# Side-chain swaps in a nanobody against MLP-like protein 328

The starting design is a 123-residue nanobody with no reliably predicted position on its target, MLP-like protein 328 (MLP328) of Arabidopsis thaliana. Every structure and every effect on binding here is computed, not measured.

Target sequence: MATSGTYVTEVPLKGSAEKHYKRWRSENHLFPDAIGHHIQGVTIHDGEWDSHGAIKIWNYTCDGKPEVFKERREIDDENMAVTFRGLEGHVMEQLKVYDVIFQFIQKSPDDIICKITMIWEKQNDDMPEPSNYMKFVKSLAADMDDHVLKA

Starting nanobody: AVQLQASGGGFVQPGGSLRLSCAASGFTFSDYAMGWFRQAPGKEREFVSAISWSGDSTYYADSVKGRFTISRDNSKNTVYLQMNSLRAEDTATYYCAADEYITWSTPKEYDYWGQGTQVTVSS

Here is the predicted structure of the unmutated complex.
Amino acid sequence: MATSGTYVTEVPLKGSAEKHYKRWRSENHLFPDAIGHHIQGVTIHDGEWDSHGAIKIWNYTCDGKPEVFKERREIDDENMAVTFRGLEGHVMEQLKVYDVIFQFIQKSPDDIICKITMIWEKQNDDMPEPSNYMKFVKSLAADMDDHVLKA
Amino acid sequence: AVQLQASGGGFVQPGGSLRLSCAASGFTFSDYAMGWFRQAPGKEREFVSAISWSGDSTYYADSVKGRFTISRDNSKNTVYLQMNSLRAEDTATYYCAADEYITWSTPKEYDYWGQGTQVTVSS
Repeated sequence: MATSGTYVTEVPLKGSAEKHYKRWRSENHLFPDAIGHHIQGVTIHDGEWDSHGAIKIWNYTCDGKPEVFKERREIDDENMAVTFRGLEGHVMEQLKVYDVIFQFIQKSPDDIICKITMIWEKQNDDMPEPSNYMKFVKSLAADMDDHVLKA
Repeated sequence: AVQLQASGGGFVQPGGSLRLSCAASGFTFSDYAMGWFRQAPGKEREFVSAISWSGDSTYYADSVKGRFTISRDNSKNTVYLQMNSLRAEDTATYYCAADEYITWSTPKEYDYWGQGTQVTVSS
């Protein structure tokens, strides 16, 4: 029987929630320069960099393995949240549902939290849970922190 | 050695209240999410509540929402579960657990588990 679940974590970041949100919402083209050991490229398949419903393709390295991921994003400006809804890629060989939500929450003038929610369903019972991908996206948020303008 | 020591269980009448505590040692408590699970005899372990490392996010099983409140005090390395309006179906051994992130999914188990404390709700 297939298994599904939800992972939630919080990553402490510095500076402005709005600036961190803008990076993830609209400025993914800056990721290879900022965190190139994780993300080697991001390209637009459909839409624009800042479009709700845009489809983007990510080339990344997870656990030393180069992978490809295609996602449609949903933008929620009221909550400063962006959802990457999995369409295709190496991760979709393991999972038939893979949605990752990044939400940026201002805690104080210089302290924010990135709340990461991963909603997933395995392709079948033999597939592992996606804890490696959760660790990966957590590391992306943490490593991007230094490359976003600080207050 | 990691230790999670749950306490505060006991016998209580329906409608009563109990407060469970779970004291942690042997790891950096403020880096971990904490959870409460329960198991009645002959039943599978079930999720009750969880709290993020910062305390900013809390989660509850539908069966306990509005009656139970999870909290933590990182200065005392302790997580709490305030249980109000207790019912007979709340009778179980309650376990605290710690992990890097919160999950309801199986088969993932939390990294660390306590020995549990018994809660019995009966008239």

Residues are numbered sequentially along each chain, not by an antibody scheme. All swaps are in the nanobody, whose binding loops are called CDRs.

## 1. p.Tyr101Trp

Tyr101 in CDR3 has no dependable contacts. What does a larger ring system do here?

Result: Predicted affinity increases greatly, and this variant becomes the current lead. Trp101 rests against target strand residues Tyr7 and Thr9 and helix residues Ser131, Met134, Lys135 and Lys138. Its broad indole probably anchors the loop between strand and helix.

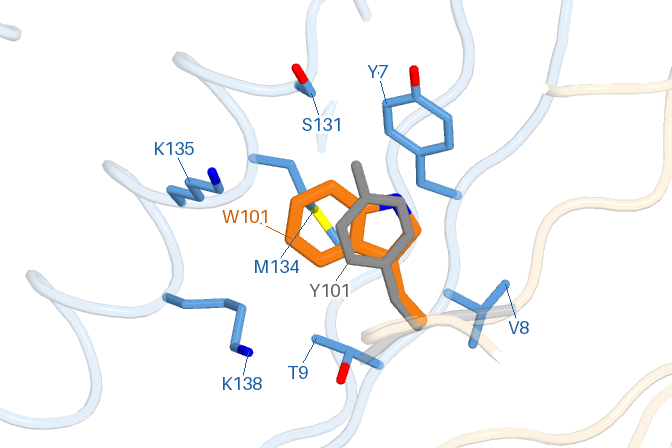
The p.Tyr101Trp swap, old side chain gray and new orange, with target residues in blue, including Tyr7, Met134 and Lys138. Only one of the repeated predictions is pictured each time, with dashes for its possible hydrogen bonds; the text counts only contacts that most of the models share.

## 2. p.Trp104Tyr + p.Thr106Ser

In CDR3, Trp104 touches target Thr6, and Thr106 touches target Ala2. How do two smaller side chains fare?

Result: The ranking hardly moves, so the lead stays. Tyr104 keeps the packing and forms a backbone hydrogen bond with target Thr6, while Ser106 bonds to target Glu129. Losses may offset this: Trp101 leaves target Thr9, and Thr103 loses its bond to target Thr6.

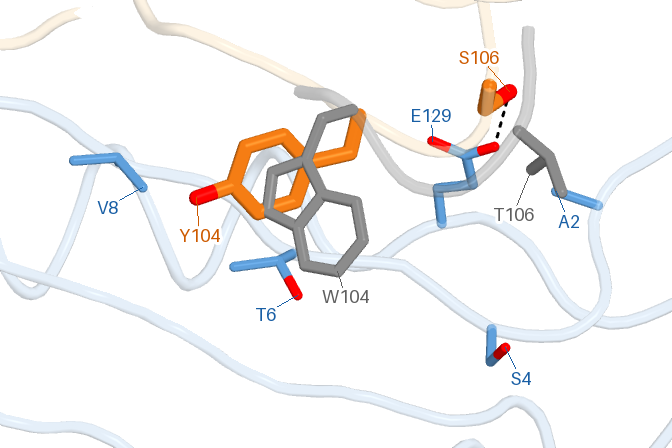
The p.Trp104Tyr + p.Thr106Ser swaps with target Ala2, Thr6 and Glu129.

## 3. p.Trp101Tyr + p.Ile102Phe + p.Trp104Tyr

Trp101 spans the target's strand and helix, Ile102 pairs backbones with target Val8, and Trp104 meets target Thr6. What follows from changing all three?

Result: The variant ranks far worse and cannot be placed reliably. Losing the indole is a plausible cause, though Phe102 may contribute.

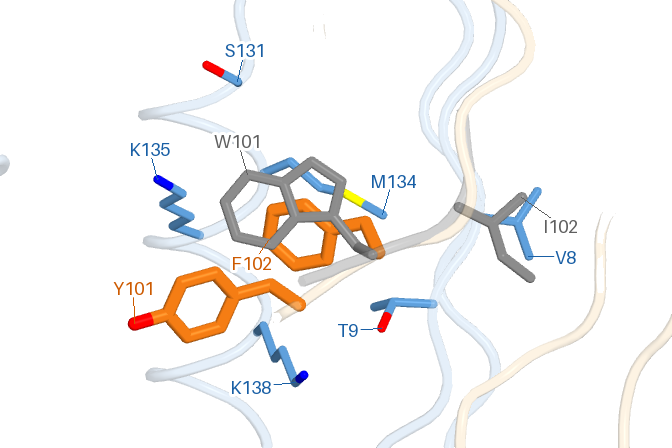
The p.Trp101Tyr + p.Ile102Phe swaps, old binder overlaid on the new pose, with target Val8, Met134 and Lys138.

## 4. p.Ile102Tyr + p.Trp104Tyr

Ile102 and Trp104 lie along target Val8 and Thr6. With Trp101 retained, what happens when both become tyrosine?

Result: This pair comes out far behind in the prediction, with no settled binding position. Since variant 2 tolerates Tyr104, suspicion falls on Tyr102, whose ring may disturb the backbone pairing.

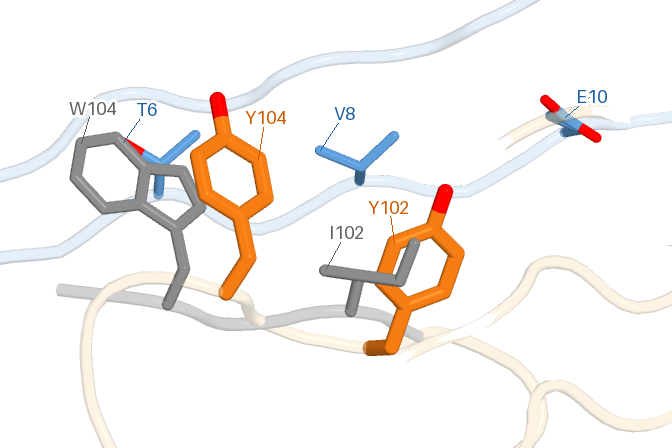
The p.Ile102Tyr + p.Trp104Tyr swaps with target Thr6, Val8 and Glu10.

## 5. p.Ser52Arg + p.Ser57Lys

Both CDR2 serines hydrogen-bond to target Glu10. How do positive charges compare beside this acid?

Result: Predicted affinity decreases sharply, and no dependable arrangement remains. Despite their complementary charge, long side chains may not fit where short hydroxyl-bearing ones do.

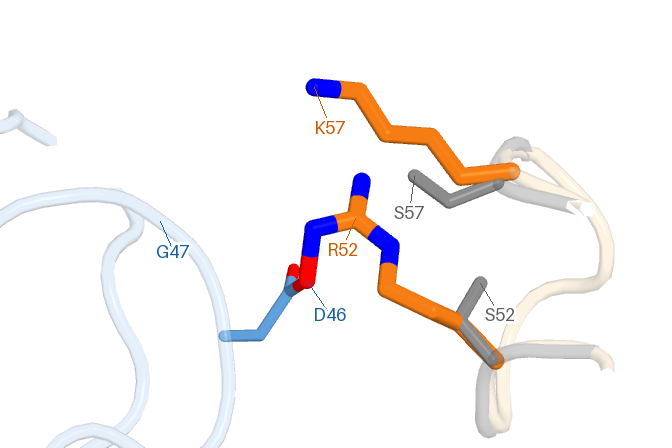
The p.Ser52Arg + p.Ser57Lys swaps, old binder overlaid on the new pose, with target Asp46 and Gly47.

## 6. p.Ser57Thr

Ser57 offers its hydroxyl to target Glu10. What does an added methyl group change?

Result: The variant ranks better and becomes the current lead. Thr57 keeps the bond, while nanobody Tyr59 loses one to target Lys115. These contacts do not explain the gain.

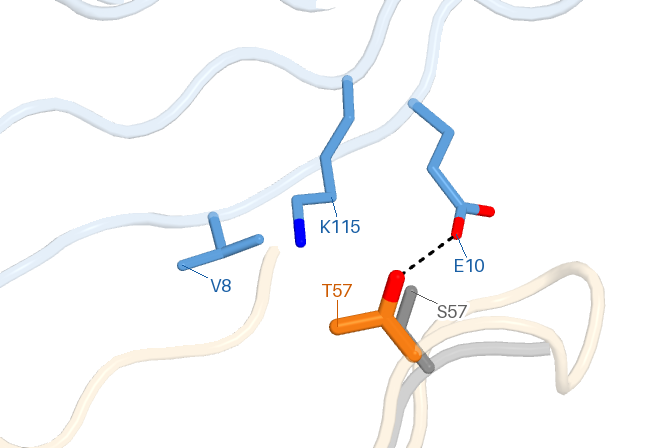
The p.Ser57Thr swap with target Val8, Glu10 and Lys115.

## 7. p.Thr57Ser + p.Trp104Tyr + p.Lys108Arg

Thr57 bonds to target Glu10, Trp104 touches target Thr6, and Lys108 in CDR3 has no steady partner. Where does this combination rank?

Result: It finishes about level, leaving the lead unchanged. Ser57 still bonds to target Glu10, Tyr104 pairs backbones with target Thr6, and Arg108 reaches target Tyr7 and Glu129. CDR2 gains contacts too, so more contacts need not mean higher predicted affinity.

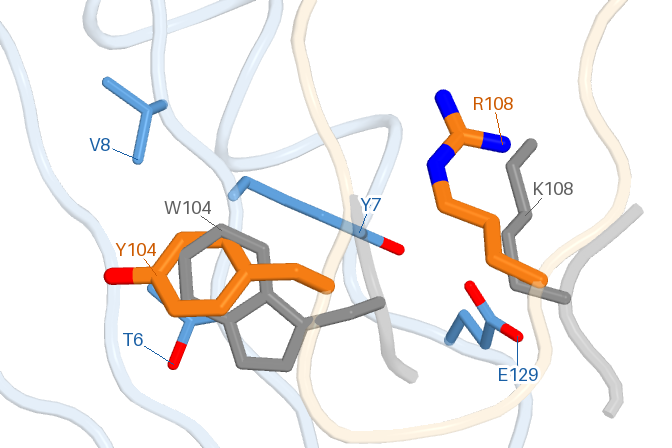
The p.Trp104Tyr + p.Lys108Arg swaps with target Thr6, Tyr7 and Glu129.

## 8. p.Thr57Ser + p.Trp101Leu + p.Trp104Tyr

Thr57 and Trp104 meet target Glu10 and Thr6, while Trp101 lies between strand and helix. What happens when the swaps include an aliphatic residue at 101?

Result: A large decrease in predicted affinity follows, and the placement becomes uncertain. Variant 7 tolerates the other two swaps, suggesting that leucine lacks the flat surface this site favors.

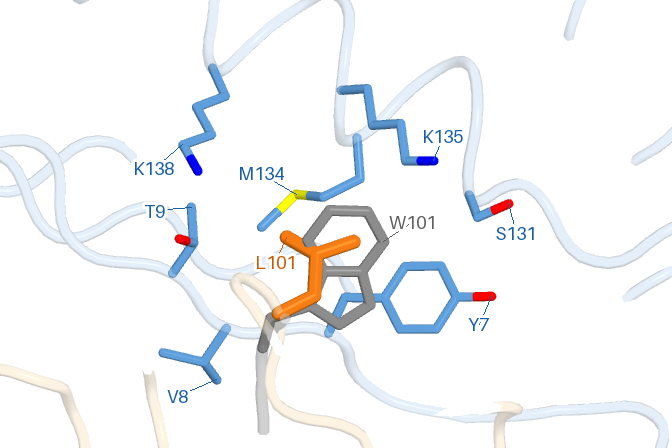
The p.Trp101Leu swap with target Tyr7, Met134 and Lys138.

## 9. p.Trp101Tyr + p.Trp104Tyr

Trp101 contacts the target's strand and helix, and Trp104 its Thr6. How do two tyrosines fare with Thr57 present?

Result: Predicted affinity is roughly unchanged, and the lead stays. The nanobody shifts: Tyr101 touches target Lys138 and makes a backbone hydrogen bond to target Thr9, while Tyr104 replaces Thr103 against target Tyr7. Tyrosine at 101 can apparently serve in a different arrangement.

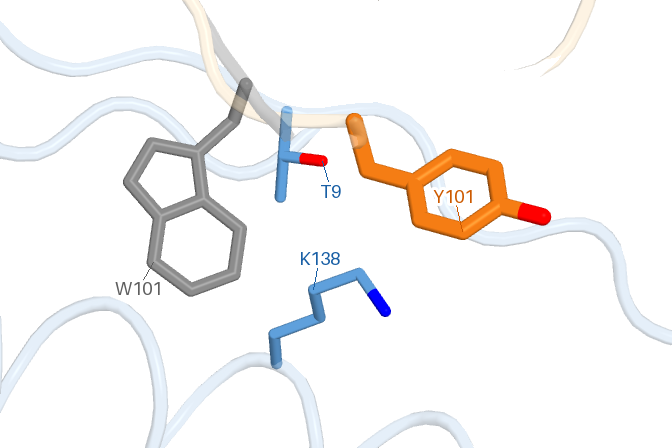
The p.Trp101Tyr swap, old binder overlaid on the new pose, with target Thr9 and Lys138.

## 10. p.Thr57Ser + p.Trp104Tyr + p.Ser105Asn

Thr57 and Trp104 contact target Glu10 and Thr6, and Ser105 in CDR3 rests on target Trp120. What is the net effect of replacing them?

Result: The variant comes out ahead in the prediction and becomes the current lead. Asn105 only grazes target Ser4, Gly5 and Thr6, but Thr106 now bonds to the target's Ser4 backbone and touches its Gly5. Tyr104 pairs backbones with target Thr6, Ser57 holds target Glu10, and Tyr59 regains target Lys115. Asn105 may help indirectly by shaping the loop, though it is not tested alone.

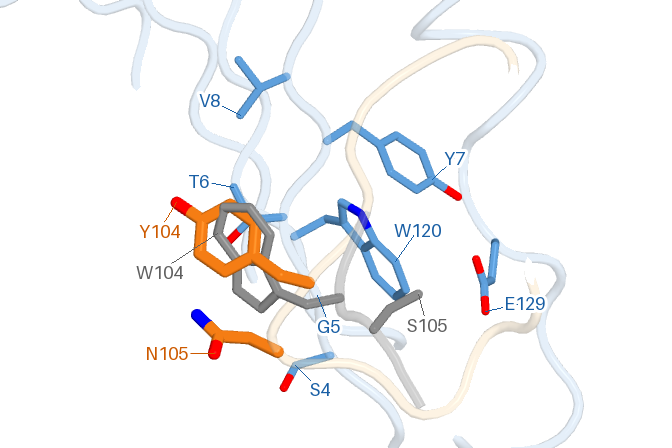
The p.Trp104Tyr + p.Ser105Asn swaps with target Ser4, Gly5, Thr6 and Trp120.

## 11. p.Trp53Tyr + p.Asn105Ser

Trp53 in CDR2 covers target Glu10 and Pro12 and bonds to the Glu10 backbone, while Asn105 skims target Ser4 to Thr6. How do smaller replacements compare?

Result: They rank far worse. Tyr53 keeps the packing but loses the bond, which probably depends on the indole NH. Ser105 bonds to target Thr6, yet Thr106 leaves target Gly5, so both swaps may contribute.

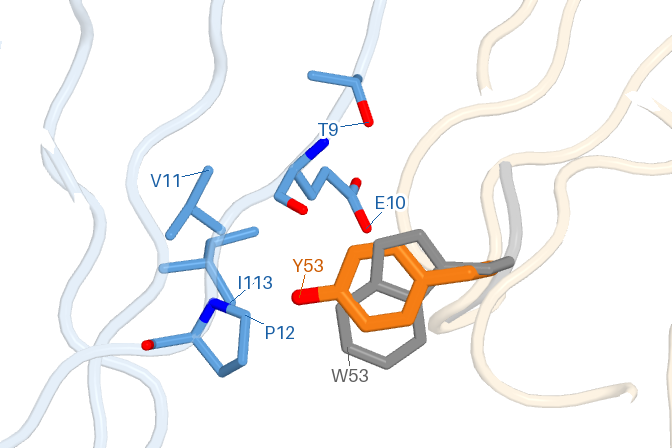
The p.Trp53Tyr swap with target Glu10, Pro12 and Ile113.

## 12. p.Asn105Ser + p.Glu109Gln

Asn105 lightly meets target Ser4 to Thr6, and Glu109 in CDR3 has no stable contact. What comes of shortening one and neutralizing the other?

Result: Predicted affinity decreases. Both new residues merely brush the target. Although Pro107 gains target Met1, Trp101 loses target Thr9 and Thr106 loses target Ser4 and Gly5, suggesting a less well-seated loop.

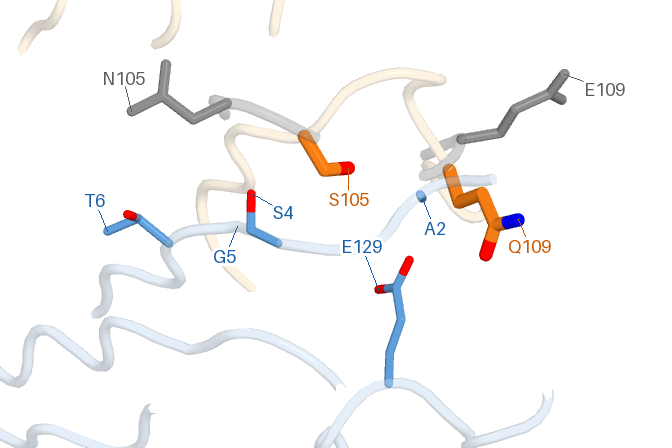
The p.Asn105Ser + p.Glu109Gln swaps with target Ser4, Gly5 and Glu129.

## 13. p.Asp99Glu + p.Asn105Ser

Asp99 in CDR3 lacks a steady target partner, and Asn105 sits near target Gly5. How does a longer acid combine with serine?

Result: The variant falls behind in the prediction. Glu99 finds no partner either, and Ser105 touches target Gly5. Thr106 again loses target Ser4 and Gly5, consistent with Asn105 supporting its neighbor.

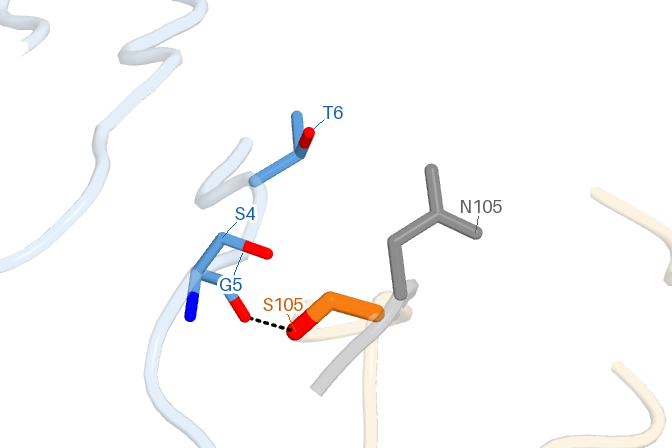
The p.Asn105Ser swap with target Ser4, Gly5 and Thr6.

## 14. p.Ser57Asp + p.Trp101Tyr + p.Asn105Ser

Ser57 bonds to target Glu10, Trp101 bridges strand and helix, and Asn105 grazes target Ser4 to Thr6. What do these swaps do together?

Result: The variant ranks far worse, with no trustworthy placement. Asp57 may repel target Glu10, but its effect cannot be separated from the CDR3 swaps.

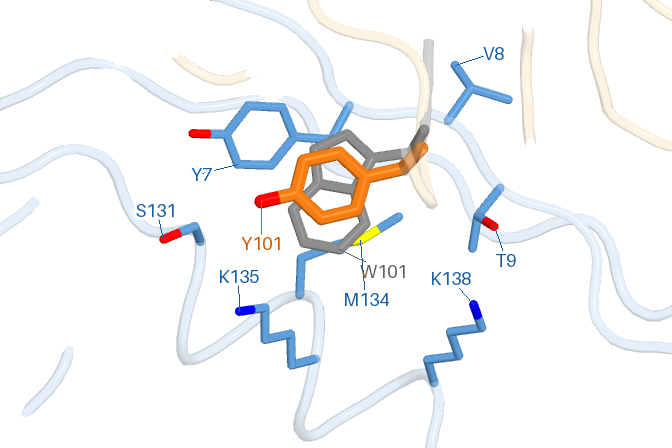
The p.Trp101Tyr swap with target Tyr7, Met134 and Lys138.

## What this target wants from a binder

The best design is variant 10, which differs from the start by p.Tyr101Trp + p.Trp104Tyr + p.Ser105Asn. It ranks far better than the start, and its predicted interface is moderately confident.

Final nanobody: AVQLQASGGGFVQPGGSLRLSCAASGFTFSDYAMGWFRQAPGKEREFVSAISWSGDSTYYADSVKGRFTISRDNSKNTVYLQMNSLRAEDTATYYCAADEWITYNTPKEYDYWGQGTQVTVSS

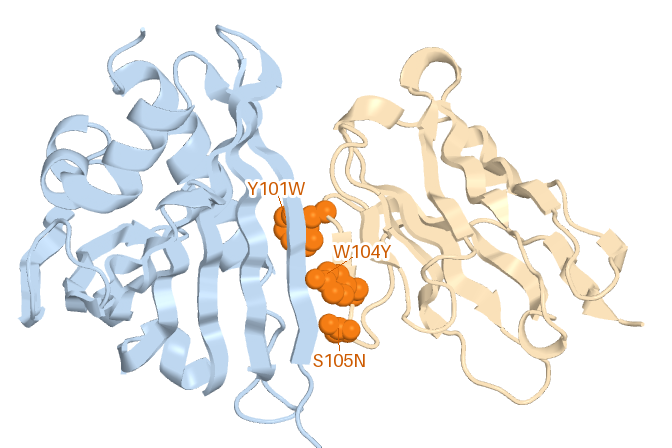
The final complex, target pale blue and nanobody pale orange, with side chains that differ from the start as orange spheres.

In CDR3, the predictions favor tryptophan at 101, between the target's strand and helix. Ile102 and Tyr104 pair backbones with target Val8 and Thr6, though tryptophan is also tolerated at 104. Asn105 appears to help Thr106 reach target Ser4 and Gly5.

In CDR2, they favor small hydroxyl side chains around target Glu10: Ser52, Ser54, and serine or threonine at 57. Trp53 bonds to that glutamate's backbone, Asp56 forms a salt bridge with target Lys107, and Tyr59 bonds to target Lys115.

On evidence from combined swaps, the predictions disfavor charged replacements at 52 and 57, tyrosine at 53, leucine at 101, aromatic rings at 102 and a return to serine at 105. Tyrosine at 101 is unreliable, holding level only in a shifted pose.